Biochemist: The target is a phage protein from Acidithiobacillus, possibly a single domain of it: MSIDADNMSEEEIWKMLAVDGESVDVEGYFICFDEHDGIVWYTNCYGVDGAITNTEPRDEAKKAVLSFIKNVRAGRDYGPIP

The starting binder is an antibody Fv, numbered sequentially along each chain: VH: QVQLQESGPGLVKPSETLSLTCTVSGGSIRARRSLWGWIRQPPGKGLEWIGSIVNVRLTFYNPSLKSRVTISVDTSKNQFSLKMNSMTAADTAVYYCARKQIDFIPGSSGIHMELKYYWGQGTLVTVSS VL: QSALTQPPSVSGAPGQRVAISCTGSSANIGAGNYVHWYQQLPRTAPKLLIYGNNKRASGVPDRFSGSQSGTSASLVITGLQPEDEADYFCQSGDRIIKADVFGTGTKVTVL

A model of the two together, with the target as the first chain:
Amino acid sequence: MSIDADNMSEEEIWKMLAVDGESVDVEGYFICFDEHDGIVWYTNCYGVDGAITNTEPRDEAKKAVLSFIKNVRAGRDYGPIP
Amino acid sequence: QVQLQESGPGLVKPSETLSLTCTVSGGSIRARRSLWGWIRQPPGKGLEWIGSIVNVRLTFYNPSLKSRVTISVDTSKNQFSLKMNSMTAADTAVYYCARKQIDFIPGSSGIHMELKYYWGQGTLVTVSS
Amino acid sequence: QSALTQPPSVSGAPGQRVAISCTGSSANIGAGNYVHWYQQLPRTAPKLLIYGNNKRASGVPDRFSGSQSGTSASLVITGLQPEDEADYFCQSGDRIIKADVFGTGTKVTVL
């Protein structure tokens, strides 16, 4: 079950995903940490899906996830990663 | 192997509410790599996506139907459901539940996601007085 | 007006090649969204045939192939067999409609 993160800080969201192993929704995107493959991924169902990052190295993974959340909250669309 | 089975009435009166249930077996409705959805097909016609639910909570609906559709999950029964209000003859169709499965394909510059529908058997719903 | 348009029908003799177009727009295929193809035999549920533009689902013979270019996609069947007589649908996501969208469908007839 995902957690409504529309009002959470980016740091709180990172903790939910990467430390607590929770899934979140923010701005209509489902975001999930997949521990088996070490991937943070997202979907909005209708054609904006993708992996945000591998979870290693941890610092780069955190940067990627925070950048994604900032862009989504700013209203920038994401397409599939080629 | 995950399997999907639709259940519900085959006949609905005009203006009434359709209520369908999809029973998931061979896997969990709580699986993080799946979206659970409803798709319909009027007789002899094309397919229309109704909506999907991911991880029990987050729903996505076709905007053309959103005002009259609700998708929900009953985790204790491993089921998800469709309610569609204000049925008309135009809503007569085969209704499919479906699993949209997510697979990851690693690449040199990133990770690709591929999403594929796997379908239930379908159930005909006729809207008639 | 459908977001993904297919010819209503195509036909070919056994052993021949048929191609099915799926014409989209910058809102769907042209936005980089993947195209998937489903085969629907009479009175059955659709079955996944091609995914991710050009990958065959498990158990699908290599006479089926898919491609994508610009705002359009194509499904090609070579060595056409009688059992290929079915309806074929493309599917993608649409960023403007904000929905999964299916093609109008193509009936393949084996002569």
């Amino acid at each position: 079950m995902s957690i409504d993160a529309d009002n959470m800080s980016e740091e709180e969201i990172w903790k939910m995903l990467a430390v607590d192993g929770e899934s979140v929704d923010v701005e209509g995107y489902f975001i999930c940490f997949d521990e088996h493959d070490g991937i943070v991924w997202y979907t909005n169902c209708y054609g904006v899906d993708g992996a945000i990052t591998n979870t290693e190295p941890r610092d780069e993974a955190k940067k990627a996830v925070l950048s994604f959340i900032k862009n989504v909250r700013a209203g920038r669309d994401y397409g599939p990663i080629p | 192997q995950v399997q999907l089975q639709e259940s519900g009435p085959g006949l609905v009166k005009p203006s009434e509410t359709l209520s369908l249930t999809c029973t998931v077996s061979g896997g969990s409705i709580r699986a993080r790599r799946s979206l659970w959805g409803w798709i319909r097909q009027p007789p002899g016609k094309g397919l229309e996506w109704i909506g999907s639910i991911v991880n029990v909570r987050l729903t996505f609906y076709n905007p053309s139907l959103k005002s009259r559709v609700t998708i929900s999950v009953d985790t204790s029964k491993n089921q998800f459901s469709l309610k569609m209000n204000s049925m008309t003859a135009a809503d007569t169709a085969v209704y499919y539940c479906a699993r949209k499965q997510i697979d990851f394909i690693p690449g040199s510059s990133g990770i690709h996601m591929e999403l594929k529908y796997y379908w239930g058997q379908g159930t005909l719903v006729t809207v008639s007085s | 007006q459908s977001a993904l348009t297919q010819p209503p029908s195509v036909s070919g003799a056994p052993g021949q090649r048929v191609a099915i177009s799926c014409t989209g727009s910058s809102a769907n295929i042209g936005a980089g969204n993947y195209v998937h193809w489903y085969q629907q035999l009479p009175r059955t549920a659709p079955k996944l045939l091609i995914y991710g533009n050009n990958k065959r689902a498990s158990g699908v013979p290599d006479r089926f192939s898919g491609s994508q270019s610009g705002t359009s996609a194509s499904l090609v069947i070579t060595g056409l067999q009688p059992e290929d007589e079915a309806d074929y649908f493309c599917q993608s996501g649409d960023r403007i409609i904000k929905a999964d969208v299916f093609g109008t469908g193509t009936k393949v007839t084996v002569l």

How does it sit on the target?

Structural biologist: The structures and outcomes I describe are all computed predictions, untested by experiment. VH supplies most of the interface. CDR-H1 faces the target's acidic D34 and D37, CDR-H2 covers its D25 and F30, and CDR-H3 lies across the strands bearing its I39, W41 and D49. VL meets the target around Y46, G47 and V48.

Biochemist: The first round is VH F104->G. What happens to binding?

Structural biologist: It is predicted to fall sharply. This CDR-H3 phenylalanine rests against target I39 and W41, whereas the glycine variant cannot be placed with confidence. Removing the ring probably uncovers a hydrophobic patch and may also loosen the loop. F104 stays.

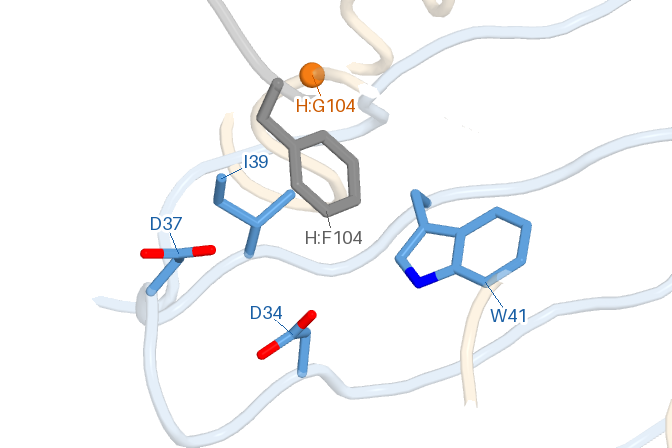
VH F104->G is laid onto the earlier pose, with the old side chain gray, the new residue orange, and target D34, D37, I39 and W41 blue. Only one of the repeated predictions is pictured each time, with dashes for its possible hydrogen bonds; the text counts only contacts that most of the models share.

Biochemist: How does VH R33->L affect the bound state?

Structural biologist: The modelled complex is destabilised. In CDR-H1, R33 forms salt bridges with target D34 and D37. No reliable arrangement emerges with leucine, which has no charge to offer those carboxylates. That is the likely cost, and arginine is kept.

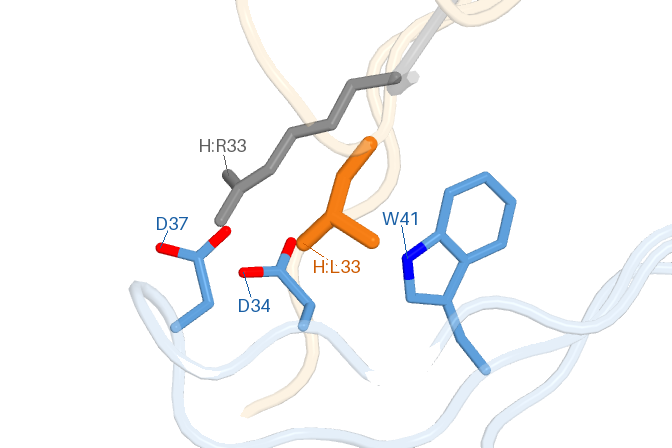
VH R33->L is shown with target D34, D37 and W41.

Biochemist: Is VH L35->S likely to gain or lose affinity?

Structural biologist: Neither; predicted affinity holds. The CDR-H1 leucine touches target C45, while the smaller serine finds no lasting partner. Elsewhere, VH V54 picks up target T43 and VH I111 loses target I39, among other shifts. The leucine contact seems dispensable or compensated, but the starting design remains the running best.

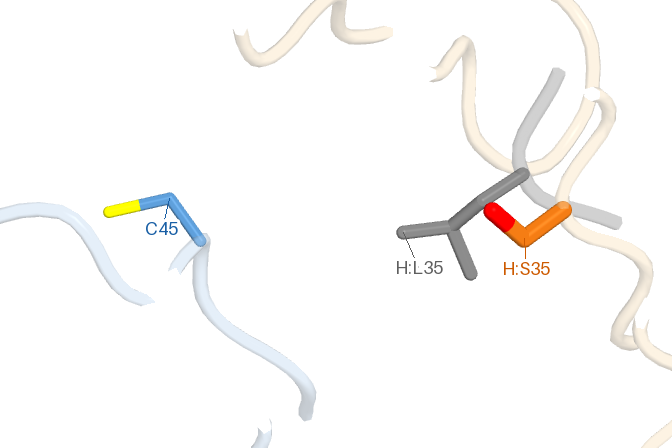
VH L35->S is shown with target C45.

Biochemist: Does VL G32->S bind more or less avidly than the running best?

Structural biologist: About equally, by prediction. This CDR-L1 glycine only grazes target P80, and serine makes no consistent contact. The position appears too peripheral for a small side chain to matter, and the replacement is not carried forward.

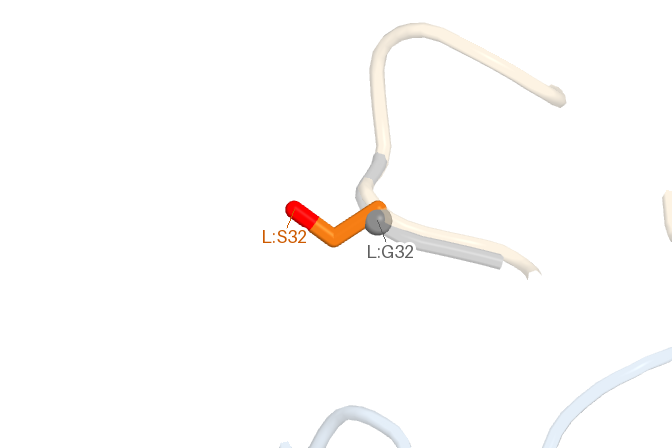
VL G32->S is shown with the old binder laid onto the new pose and no target residue near enough to draw.

Biochemist: What happens to binding with VL K98->H?

Structural biologist: It is expected to go down. Both residues lie against target Y46 from CDR-L3, so the contacts do not explain the drop. Lysine's reach or positive charge may suit this acidic target better, and it stays.

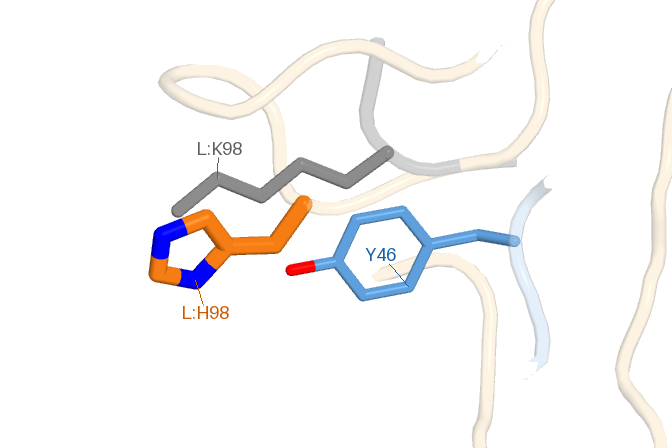
VL K98->H is shown with target Y46.

Biochemist: How would you characterise the bound state after VL N33->Q?

Structural biologist: It is essentially unaltered in the model. The CDR-L1 asparagine sits against target G47, while the longer glutamine merely brushes target G47, V48 and P80. VH R32 also gains a hydrogen bond to target H36 and a salt bridge to target D37, perhaps offsetting the looser fit. N33 is retained.

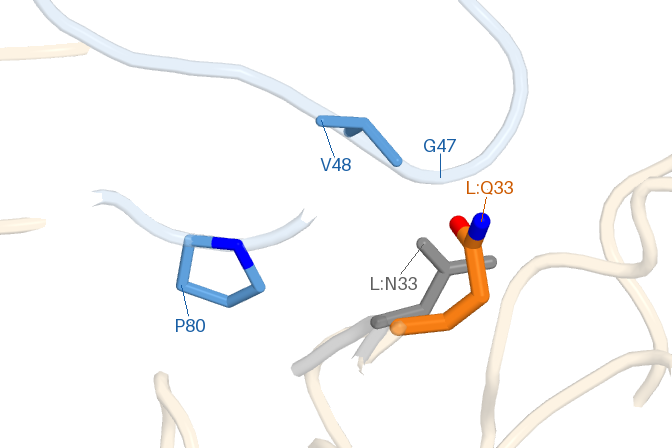
VL N33->Q is shown near target G47, V48 and P80, with the old binder laid onto the new pose.

Biochemist: Would VH R32->N gain or lose affinity?

Structural biologist: Computed affinity stays about level. The CDR-H1 arginine hydrogen-bonds to the backbone of target G21 and F33 and leans on target C32. Asparagine hydrogen-bonds to target D34 instead. One polar arrangement apparently substitutes for another, leaving the running best unchanged.

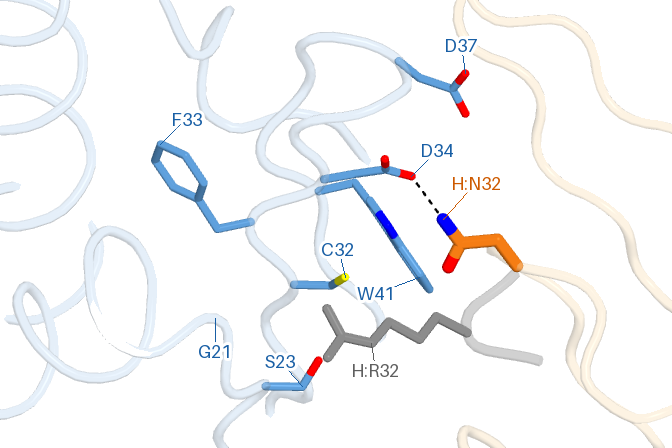
VH R32->N is shown with target residues including G21, C32, F33 and D34.

Biochemist: Does VH L58->K bind more or less avidly?

Structural biologist: More avidly, the prediction says. In CDR-H2, leucine lies against target D25 and F30. Lysine keeps that packing and adds a salt bridge to D25, so its hydrocarbon stem and charged tip probably suit an aromatic ring beside an acid. Nearby, VH F60 gains contact with target F30 and VH V54 with target T43, though VH M113 loses target D49. This becomes the running best.

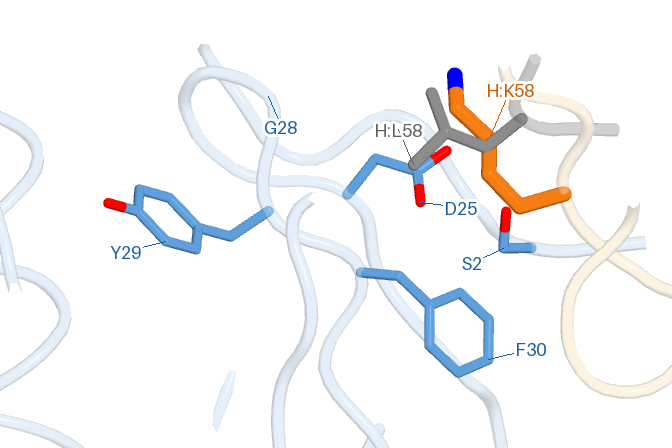
VH L58->K is shown with target S2, D25, G28, Y29 and F30.

Biochemist: What does VH K58->N then do to binding?

Structural biologist: Predicted binding goes down. Asparagine still touches target F30 and hydrogen-bonds to target S2 and D25, but the salt bridge disappears, as does the contact between VH V54 and target T43. Neutral hydrogen bonds seem a poor exchange for the charge pair, so K58 stays.

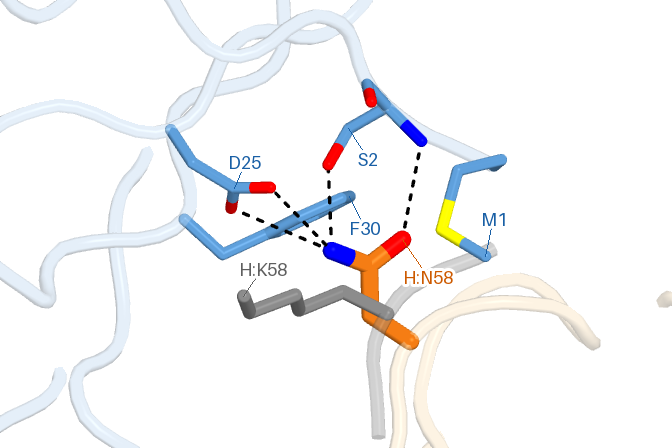
VH K58->N is shown with target M1, S2, D25 and F30.

Biochemist: What is the impact of VL G93->T on the bound state?

Structural biologist: It is computed to be less stable. The CDR-L3 glycine just skims target Y46 and G47. Threonine presses against Y46 and hydrogen-bonds to its backbone, which looks favourable, so the contacts alone do not account for the result. The loop may need glycine's small size or backbone freedom, and glycine is kept.

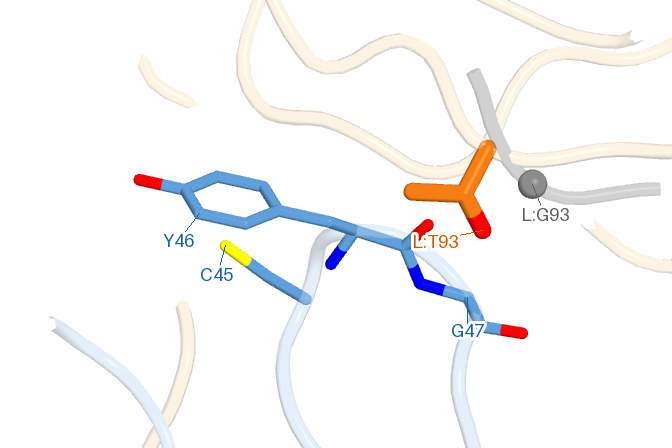
VL G93->T is shown with target C45, Y46 and G47.

Biochemist: How do you assess affinity for VH R33->K?

Structural biologist: It is expected to hold. Like arginine, lysine lies against target D34 and W41 and forms salt bridges with target D34 and D37. Taken with the loss on leucine, this suggests that the position needs a long, positive side chain. With no gain, R33 remains.

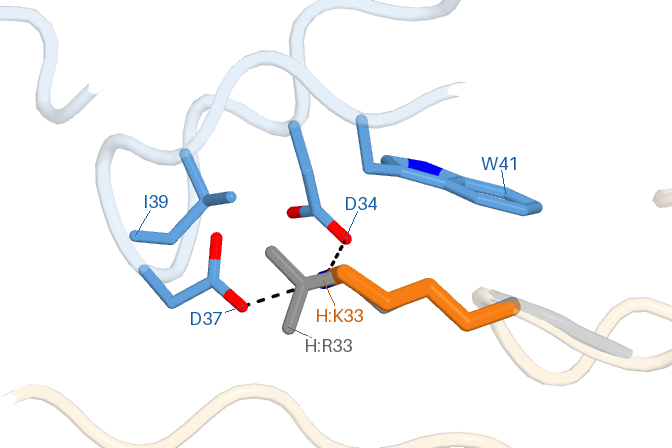
VH R33->K is shown with target D34, D37, I39 and W41.

Biochemist: Is VL D100->W a more or less avid binder than the running best?

Structural biologist: More avid, as modelled. Both residues contact target Y46 from CDR-L3, but tryptophan offers a broad aromatic face and removes a negative charge near an acidic target. Either could help. VL R95 also gains contact with target Y46, VL K98 with target C45 and VH M113 with target D49, while some VH contacts lapse, including L35 with target C45. W100 joins VH K58 in the running best.

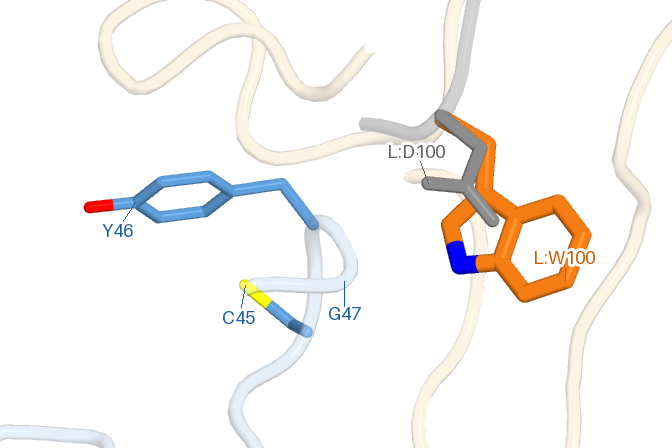
VL D100->W is shown with target C45, Y46 and G47.

Biochemist: What happens to binding with VL G93->L?

Structural biologist: It drops steeply in the prediction. Glycine hardly reaches target Y46, whereas leucine lies against target Y46 and G47. However, VL R95 and K98 lose their newly gained contacts, and VH F60 leaves target F30. As with threonine, adding a side chain probably disturbs how the loop sits. G93 stays.

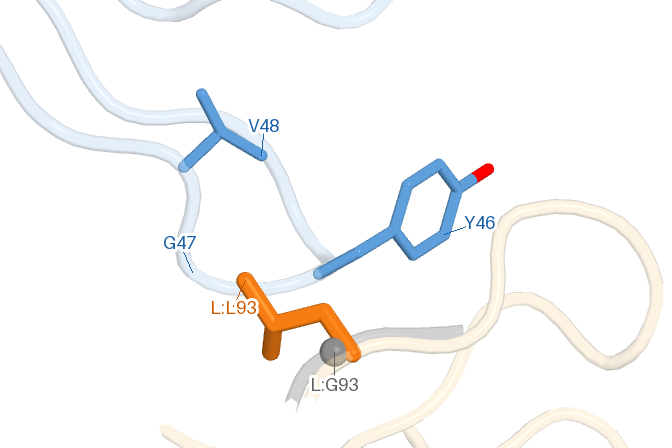
VL G93->L is shown with target Y46, G47 and V48.

Biochemist: How does the bound state respond to VH M113->K?

Structural biologist: Its predicted stability is much the same. The CDR-H3 methionine rests on target D49, while lysine forms a salt bridge with that residue and hydrogen-bonds to its backbone. The cost of stripping water from the charges may cancel the benefit. Methionine is retained.

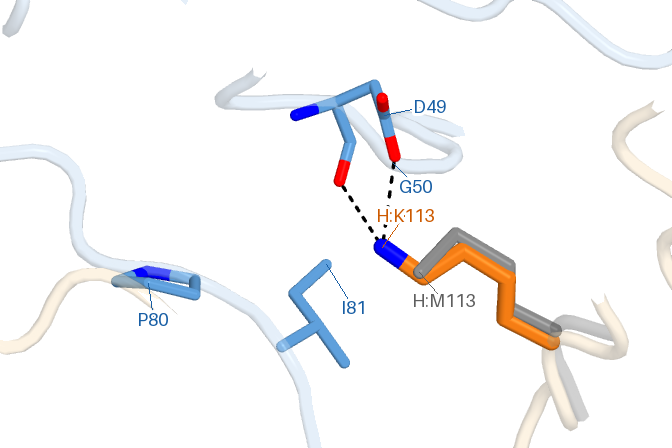
VH M113->K is shown with target D49, G50, P80 and I81.

Biochemist: Is VL K55->Y likely to gain or lose affinity?

Structural biologist: Likely neither, according to the model. This CDR-L2 position makes no persistent target contact with either side chain. VL Y34 gains a contact with target P82, to no evident benefit, and the running best stands.

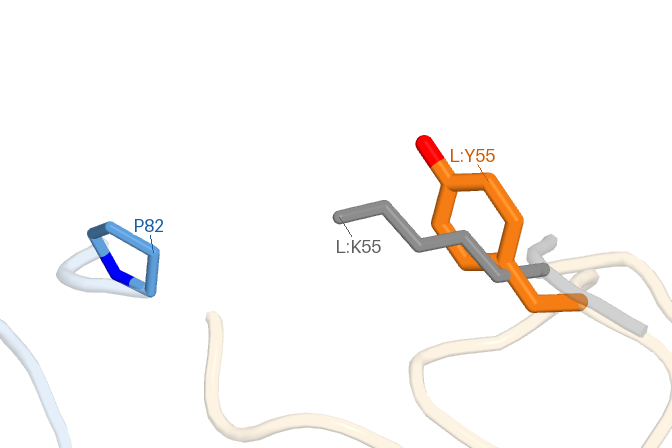
VL K55->Y is shown with target P82.

Biochemist: Which design comes out best overall?

Structural biologist: The one carrying VH L58->K/VL D100->W. It is predicted to bind far better than the starting design, although confidence in its modelled interface is only moderate. Its sequence is: VH: QVQLQESGPGLVKPSETLSLTCTVSGGSIRARRSLWGWIRQPPGKGLEWIGSIVNVRKTFYNPSLKSRVTISVDTSKNQFSLKMNSMTAADTAVYYCARKQIDFIPGSSGIHMELKYYWGQGTLVTVSS VL: QSALTQPPSVSGAPGQRVAISCTGSSANIGAGNYVHWYQQLPRTAPKLLIYGNNKRASGVPDRFSGSQSGTSASLVITGLQPEDEADYFCQSGDRIIKAWVFGTGTKVTVL

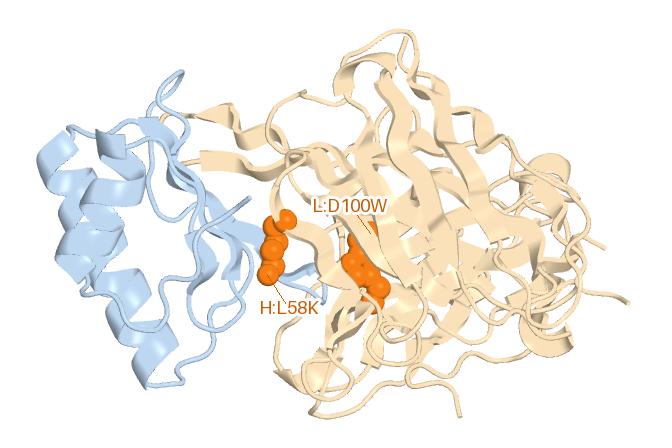
The final complex is shown with the target pale blue, the binder pale orange, and the side chains of VH L58->K/VL D100->W as orange spheres.

Biochemist: So what does this target want from a binder?

Structural biologist: The predictions favor aromatic packing supported by well-placed positive charges. That means keeping the ring of VH F104 over target I39 and W41, and placing tryptophan at VL 100 against target Y46, with lysine preferred to histidine at VL 98. They favor arginine or lysine at VH 33 for target D34 and D37, and lysine at VH 58 to cover target F30 while pairing with target D25.

Extra contacts do not always pay: a salt bridge from VH 113 brings no predicted gain, and the replacements tried at VH 32 and 35 and VL 32, 33 and 55 change little. The predictions argue against neutral side chains at VH 33 or 58, and most strongly against stripping the ring from VH 104 or putting bulk in place of VL G93.